Q: A tyrosine on a target loop sits among side chains from both antibody chains. The target is a DUF3137 domain-containing protein from Bacteroides acidifaciens, and the binder is an Fv.

Target: MSNISIINSDRSFAIRFFNFKYNDDSDYNYFQYKLCIENATFKVSTDTYSFVDELYRFRENLISFLRKEIKIIHFAPLEGMWQIKLSWRDAEIISLEGGISDIENIRSSLEFHVFLSIRDLLKTAKELGDFLLLYNKKSI

Starting design: VH: QVQLQQSGAELMKPGASVKISCKATGYDITNYLNEWVKQRPGHGLEWIGEILLAYDRTNYNEKFKGKATFTADTSSNTAYMQLSSLTSEDSAVYYCARGHFFLAGRQRYWGQGTSVTVSS VL: DIKMTQSPSSMYASLGERVTITCKASQDRGKYASWFQQKPGKSPKTLIYRGSYRADGVPSRFSGSGSGQDYSLTISSLEYEDMGIYYCLQKMYRPKTFGSGTKLEIK

The predicted pose of the binder on its target:
């Protein structure tokens, strides 16, 4: 099973993207998957999706961001039930901010702000790249 | 607040075309599915299809391919459906709706409906 | 295509009665149903989305449940304003499909 994760250096915070299922539904190419956000205090999850093009764009943005060619990455589904933002705090520390909402009108929500090293995000970029390579082999 | 305002009733002749508008306020139509639904008296609700503007994707129910065409004007936040080659079977109330792609924790909002009457 | 078999097609019920309307999906791939109420001359109104969540302004007497192939809408204590036609919808797979409707009339 291919997994993509964003995990900080001491592993005290994790976002995991897992249980990917490909759908080719009426000219849409997308993955359904589970998103889980956890630390020692909480663990929240939701079923979600990403279009194939969104995942390729996210990988391109991760590479450009790590090369300091862009300053900020926003990644979220179109309807916006969750979002993450990556930005540079300084030359070597990456700020990861984000949130997840329960239902429309946002009756409950969780927000987080944590820090990553360059190495932490490089691991994420590799996992996403490996995932997309595997998908590309199966679709050809 | 979310609101979808549709264009007014249309009286049409067979063989003509009609274009129904759906102006959205309270959200950006590029971020949601813009769906269309047909309701004839005694026939319930039929999903015509949807347009997802952010990815330039259109999905028609097979029953309506060649009949319905979806377009939009993002600058006016307005979606359109054109019905071509009208027949009496196209006489119905047509609704637009704000839809959701997959697992939205969001409710569907409906336009007020547009009555199209095709008479010979 | 996923067929949504809705039952009953019509019913009469008394004020205060518990009412249940059902939808059965033809395939187990439907995970969530939505429920709508339509009154004469009006557009549909969302009652229940994502299977069990009430839309804004919907009274607590309405509840939705179910998963897999079997879904239900329950009105715990029927009121006069609940008369109308009720529809279910599956939206997991295209084409999206509605149930045929349930006309609810009050004695």
């Amino acid at each position: 099973m291919s997994n993509i994760s964003i995990i900080n250096s001491d592993r005290s915070f994790a976002i995991r993207f897992f249980n990917f299922k490909y759908n080719d539904d009426s000219d849409y190419n997308y993955f359904q998957y589970k998103l889980c956000i956890e630390n020692a205090t909480f663990k929240v999850s939701t079923d979600t999706y990403s279009f194939v093009d969104e995942l390729y764009r996210f990988r391109e943005n991760l590479i450009s961001f790590l090369r300091k060619e862009i300053k900020i990455i926003h990644f979220a589904p179109l309807e916006g039930m969750w979002q993450i933002k990556l930005s540079w705090r300084d030359a070597e520390i990456i700020s990861l901010e984000g949130g997840i909402s329960d239902i429309e009108n946002i009756r409950s929500s969780l927000e987080f702000h944590v820090f990553l090293s360059i190495r932490d995000l490089l691991k994420t970029a590799k996992e996403l790249g490996d995932f997309l390579l595997l998908y590309n082999k199966k679709s050809i | 607040q979310v609101q979808l305002q549709q264009s007014g009733a249309e009286l049409m002749k067979p063989g003509a075309s009609v274009k129904i508008s759906c102006k959205a306020t309270g959200y950006d139509i590029t971020n949601y599915l813009n769906e269309w639904v047909k309701q004839r008296p005694g026939h319930g609700l039929e999903w015509i299809g949807e347009i997802l503007l952010a990815y330039d994707r259109t999905n028609y129910n097979e029953k309506f391919k060649g009949k319905a065409t979806f377009t939009a004007d993002t600058s006016s936040n307005t979606a359109y459906m054109q019905l071509s080659s009208l027949t009496s079977e196209d006489s119905a109330v047509y609704y637009c709706a704000r839809g959701h792609f997959f697992l939205a924790g969001r409710q569907r909002y409906w336009g007020q409906g547009t009555s199209v009457t095709v008479s010979s | 295509d996923i067929k949504m078999t809705q039952s009953p097609s019509s019913m009469y019920a008394s004020l205060g009665e518990r009412v249940t309307i059902t939808c059965k999906a033809s395939q187990d791939r439907g995970k969530y149903a939505s429920w709508f109420q339509q009154k004469p001359g009006k557009s549909p109104k969302t009652l229940i989305y994502r299977g069990s969540y009430r839309a804004d302004g919907v009274p607590s007497r309405f509840s939705g449940s179910g998963s897999g192939q079997d879904y239900s809408l329950t009105i715990s204590s029927l009121e006069y304003e609940d008369m109308g036609i009720y529809y279910c919808l599956q939206k997991m797979y295209r084409p999206k499909t509605f149930g045929s409707g349930t006309k609810l009339e009050i004695k």

How should I read the comparisons?

A: Every effect on binding is inferred from computed structures and their interfaces, not measured. That tyrosine is Tyr28. Target residues carry no prefix, H: and L: mark the binder's heavy and light chains, and numbering is sequential along each chain.

Q: The first round combines H:Asn31Arg, H:Tyr55Val and H:Asn59Asp. What do they replace, and what happens?

A: H:Asn31 grazes Leu78 and Glu79. In CDR-H2, H:Tyr55 lies against Phe51 and Leu78 and hydrogen-bonds to Glu54, while H:Asn59 bonds to Ser26 and touches Tyr28. Predicted binding is weaker. No reliable pose emerges, so the cause is unclear.

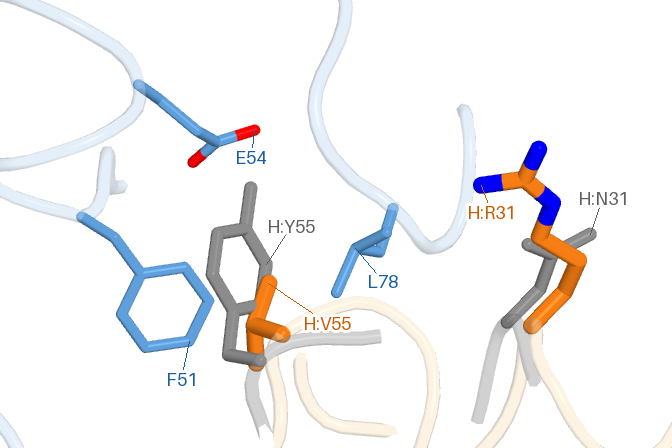
H:Tyr55Val and H:Asn31Arg overlaid on the earlier pose near Phe51, Glu54 and Leu78, with old side chains gray, new ones orange and target residues blue. Throughout, dashed lines are the polar contacts of just the one model drawn; the text follows the consensus of the predictions, so the two can differ.

Q: What about pairing H:Tyr55Val with H:Arg57Ser?

A: Besides the tyrosine, this replaces an arginine resting on Tyr28. Computed binding goes down sharply, again without a dependable pose. Shortening both side chains may leave Tyr28 and Phe51 poorly covered.

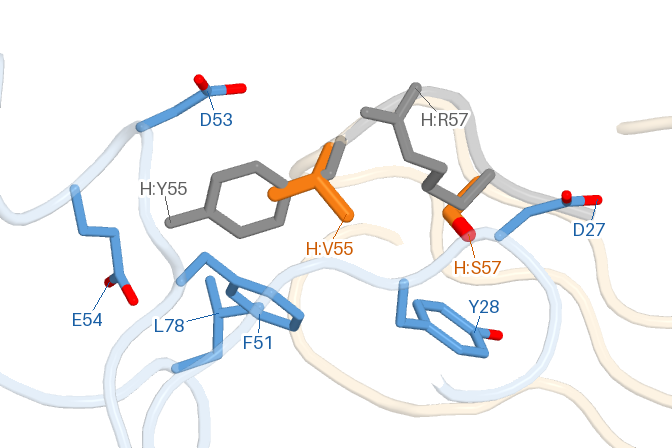
H:Tyr55Val and H:Arg57Ser overlaid on the earlier pose near Tyr28, Phe51 and Leu78.

Q: And H:His100Ser, H:Phe101Met and H:Phe102Ser in CDR-H3?

A: H:His100 touches Glu79, and H:Phe102 touches Gln32. H:Phe101 nestles among Tyr28, Tyr30, Tyr49 and Phe51, its backbone hydrogen-bonded to Glu79. The modelled interaction gets stronger, and all three mutations carry forward.

Methionine keeps the contacts of H:Phe101. H:Ser100 hydrogen-bonds to Glu79, while H:Ser102 bonds to Gln32 and meets Tyr49. Small hydroxyl side chains plausibly suit these polar partners better than rings do, though no single mutation can take the credit.

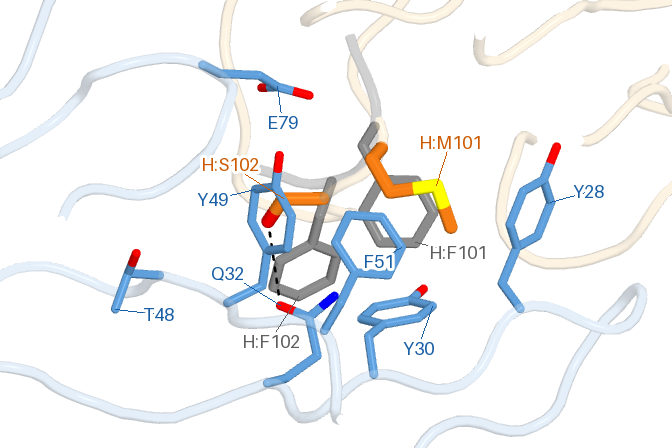
H:Phe101Met and H:Phe102Ser with Tyr28, Tyr30, Gln32, Tyr49 and Phe51.

Q: How do H:Asn59Asp, H:Arg106Tyr and L:Asp56Glu fare?

A: H:Arg106 hydrogen-bonds to the backbone of Glu79 and Gly80 and leans on Met81 and Glu104. H:Asn59 now only brushes Ser26 and Tyr28, as L:Asp56 does Asn105. The set is predicted to be deleterious. Of the arginine's partners, H:Tyr106 keeps only Glu104. New hydrogen bonds, including one from the L:Glu56 backbone to Asn105, apparently fail to compensate.

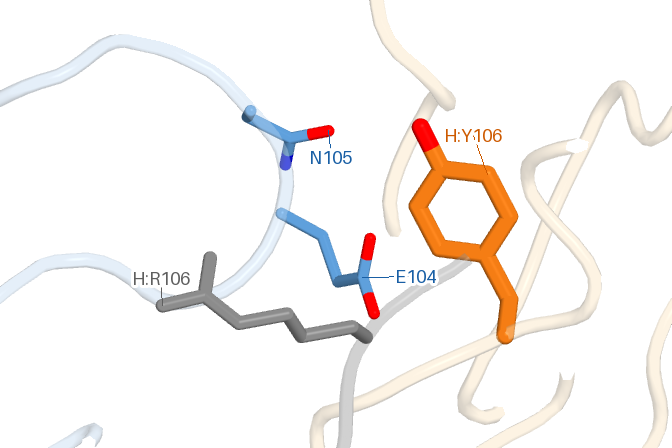
H:Arg106Tyr beside Glu104 and Asn105, with the old binder superimposed on the new pose.

Q: What does H:Tyr55Arg do alone?

A: In the best design so far, the tyrosine rests on Phe51 and Leu78. With arginine, predicted binding is stronger, and the mutation stays. H:Arg55 still lies against Phe51 and adds a salt bridge to Asp53. Its long hydrocarbon stem and positive tip probably match this pairing of a ring and an acid.

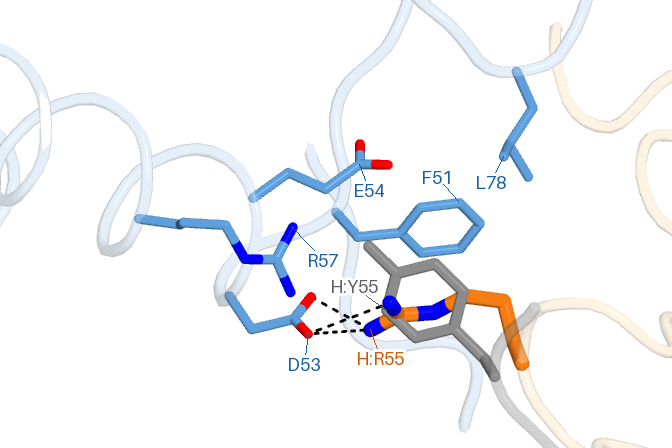
H:Tyr55Arg with Phe51, Asp53, Glu54 and Leu78.

Q: What comes of H:Arg98Ser, H:Ser102Leu and H:Arg106Lys?

A: Both arginines form salt bridges with Glu104, and H:Ser102 sits against Tyr49. The modelled interaction gets much weaker, with no trustworthy pose. Disrupted charge pairing at Glu104 or crowding near Tyr49 could be responsible.

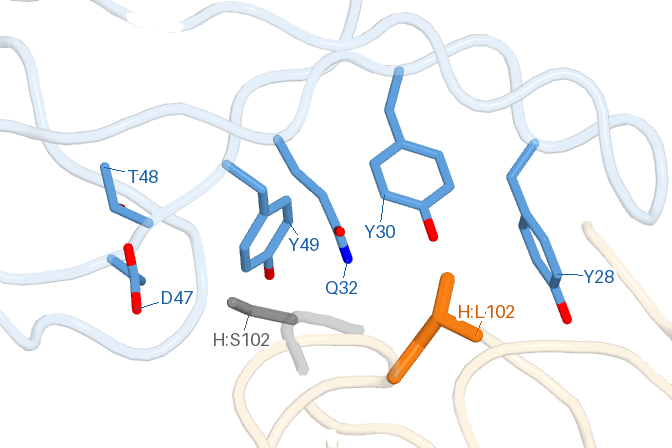
H:Ser102Leu overlaid on the earlier pose near Tyr30, Gln32 and Tyr49.

Q: Suppose H:Arg55Leu comes with L:Arg50Trp?

A: H:Arg55 engages Phe51 and Asp53, whereas L:Arg50 skims Thr46 and Asp47. Computed binding goes down. Leucine keeps Phe51 but cannot pair with Asp53, and the bridge from H:Arg106 to Glu104 also disappears. These losses seem to outweigh the tryptophan's new hydrogen bond to Asp47.

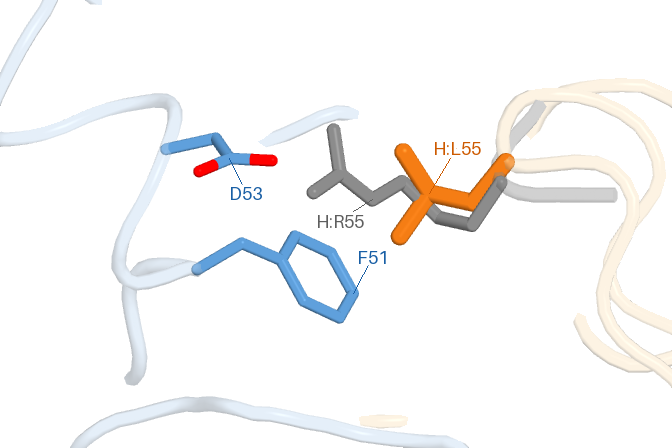
H:Arg55Leu beside Phe51 and Asp53.

Q: And H:Arg55Trp with H:Leu103Tyr and H:Gly105Tyr?

A: The same arginine goes, along with two residues that scarcely reach Gln32 and Glu79, respectively. Predicted binding is far weaker. Tryptophan covers Phe51, Asp53 and Glu54, H:Tyr105 reaches Thr46, Asp47 and Met81, and H:Tyr103 stays marginal. However, the salt bridges from H:55 and H:106 are gone, suggesting that extra aromatic packing is a poor substitute for them.

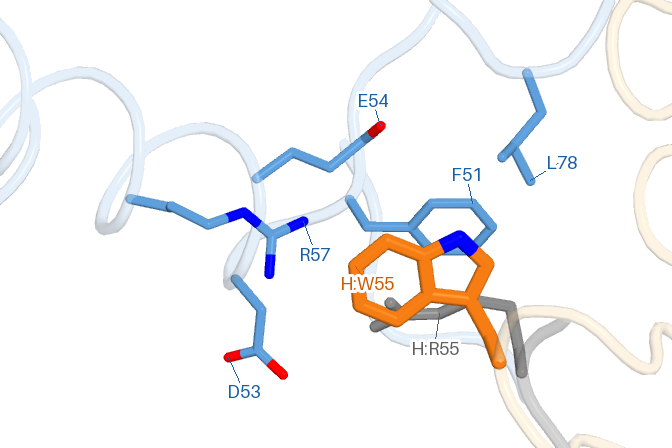
H:Arg55Trp with Phe51, Asp53 and Glu54.

Q: What happens with H:Leu33Phe and H:Gln107Thr?

A: H:Leu33 makes faint contact with Tyr28, and H:Gln107 with Glu104. This pair is predicted to be strongly deleterious. Phenylalanine presses on Tyr28 and threonine hydrogen-bonds to Glu104, but H:Leu52 and H:Met101 lose Tyr28, and H:Ser100 loses its bond to Glu79. The new ring may displace better partners of Tyr28.

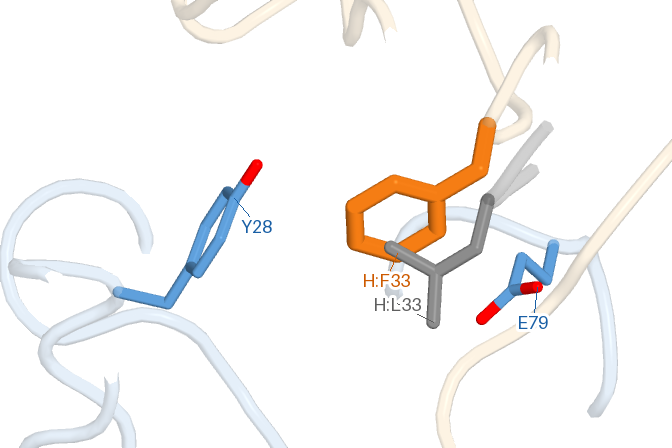
H:Leu33Phe with Tyr28 and Glu79.

Q: How about H:Leu103Arg, H:Tyr109Phe and L:Ala55Leu?

A: H:Leu103 grazes Gln32, H:Tyr109 grazes Glu104, and L:Ala55 has no consistent partner. Computed binding goes down steeply. H:Arg103 forms a salt bridge with Asp25 and H:Phe109 meets Glu104, while L:Leu55 stays unengaged. The pose shifts, and H:Met101 loses Tyr30 and Tyr49, which likely costs more than the new bridge supplies.

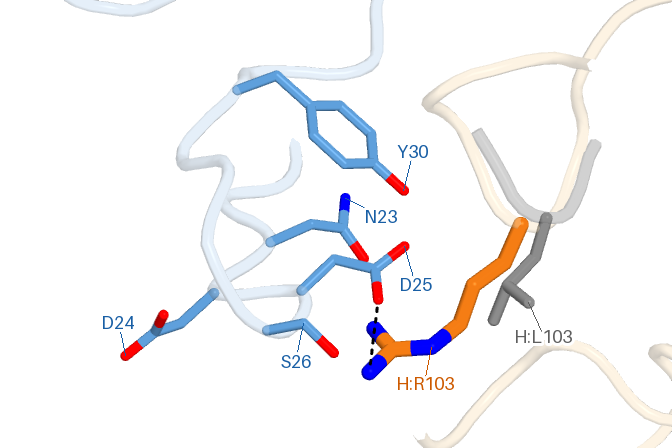
H:Leu103Arg near Asp25 and Tyr30, with the old binder superimposed on the new pose.

Q: What follows from H:Leu33Tyr, H:Ser102Arg and L:Asp56Asn?

A: H:Leu33 borders Tyr28, H:Ser102 touches Tyr49, and L:Asp56 now hydrogen-bonds to Asn105. The modelled interaction gets far weaker. The pose is uncertain, so crowding by the larger residues at H:33 and H:102 is only a possibility.

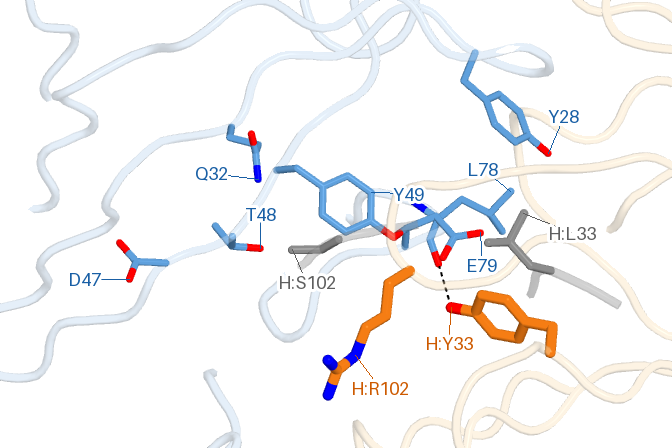
H:Ser102Arg and H:Leu33Tyr with Tyr28, Gln32 and Tyr49.

Q: And the round with H:Arg55Asn, H:Ser102Gly and L:Arg94His?

A: H:Arg55 holds Phe51 and Asp53, and H:Ser102 meets Tyr49. L:Arg94 rests on Tyr28, its backbone bonded to Asp25. Predicted binding is much weaker. Histidine touches Ser26 and Tyr28, but asparagine loses the Asp53 bridge and hardly reaches Phe51. Glycine gives up Tyr49, and H:Ser100 no longer bonds to Glu79. Several losses probably add up.

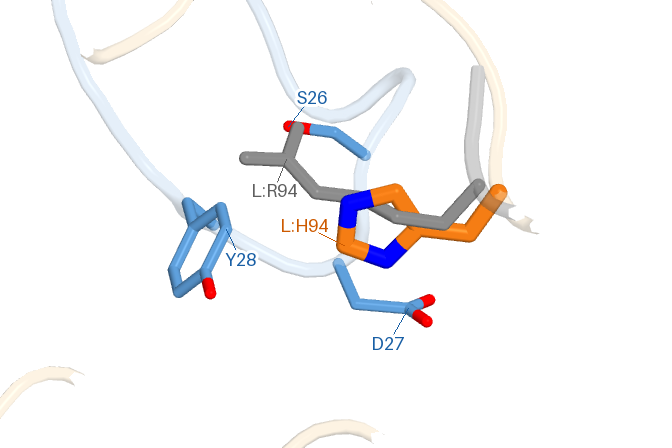
L:Arg94His near Ser26, Asp27 and Tyr28, with the old binder superimposed on the new pose.

Q: What do L:Gly30Glu and L:Tyr93Lys do?

A: L:Gly30 has no stable target contact, and L:Tyr93 just brushes Asp25. Computed binding goes up, and both mutations are kept. The glutamate still has no steady partner and the lysine only brushes Asp25, so direct contacts don't explain the gain. Longer-range charge attraction might contribute.

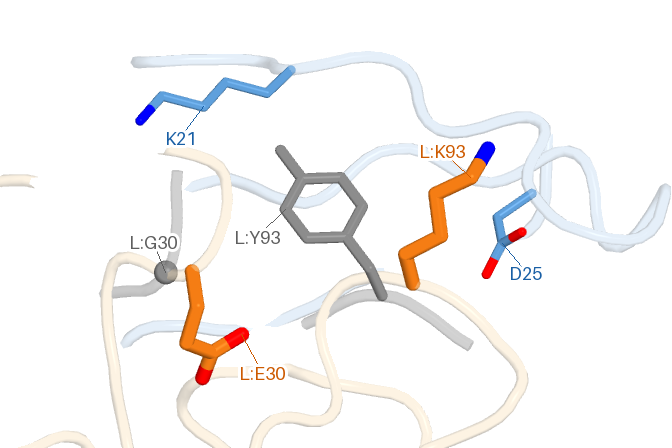
L:Tyr93Lys and L:Gly30Glu with Lys21 and Asp25.

Q: How do H:Asn59Thr, H:Ser100Leu and H:Gly105Ile compare with the best design so far?

A: There, H:Asn59 hydrogen-bonds to Ser26 and H:Ser100 to Glu79, while H:Gly105 makes no lasting contact. The combination is predicted to be deleterious. Threonine bonds to Asp27 instead, isoleucine finds no steady partner, and leucine touches Glu79 without a hydrogen bond. A nonpolar side chain plausibly suits that carboxylate less well.

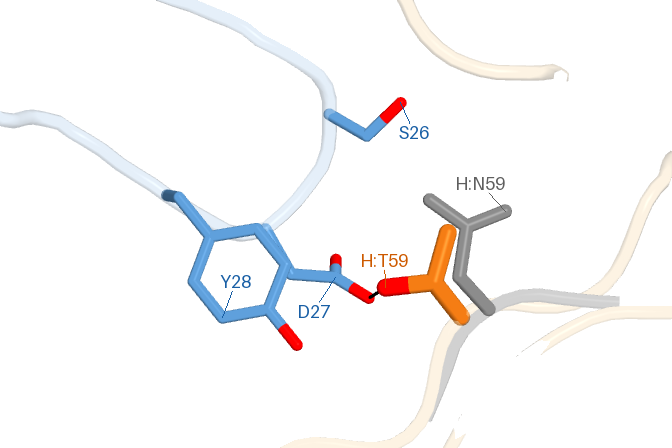
H:Asn59Thr with Ser26, Asp27 and Tyr28.

Q: Which design is best overall?

A: The one carrying H:Tyr55Arg, H:His100Ser, H:Phe101Met, H:Phe102Ser, L:Gly30Glu and L:Tyr93Lys. Its predicted binding is far stronger than the starting design's, and its interface is modelled with confidence.

Final design: VH: QVQLQQSGAELMKPGASVKISCKATGYDITNYLNEWVKQRPGHGLEWIGEILLARDRTNYNEKFKGKATFTADTSSNTAYMQLSSLTSEDSAVYYCARGSMSLAGRQRYWGQGTSVTVSS VL: DIKMTQSPSSMYASLGERVTITCKASQDREKYASWFQQKPGKSPKTLIYRGSYRADGVPSRFSGSGSGQDYSLTISSLEYEDMGIYYCLQKMKRPKTFGSGTKLEIK

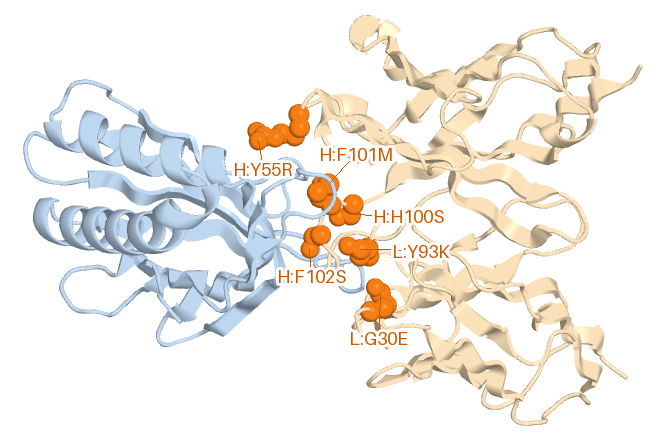
The whole final complex, with the target pale blue, the binder pale orange and the mutated side chains as orange spheres.

Q: So what does this target want from a binder?

A: The predictions favor a hydrophobic center ringed by positive charges. H:Met101 fills the aromatic cluster of Tyr28, Tyr30, Tyr49 and Phe51, helped by H:Leu52. Serines flank it, at H:100 to hydrogen-bond with Glu79 and at H:102 to fit against Tyr49. Around them, arginines pair with acids: H:Arg55 with Asp53, H:Arg106 with Glu104, L:Arg50 with Asp47 and L:Arg94 with Asp25. Only the benefit of H:Arg55 is isolated by a single mutation, so the other preferences are more tentative.

The predictions disfavor combinations that remove those arginines, put aromatic rings at H:33, swap out H:Asn59, or replace the serines with larger residues or, at H:102, glycine. Added contacts appear not to pay when they cost existing salt bridges or draw H:Met101 away from its aromatic partners.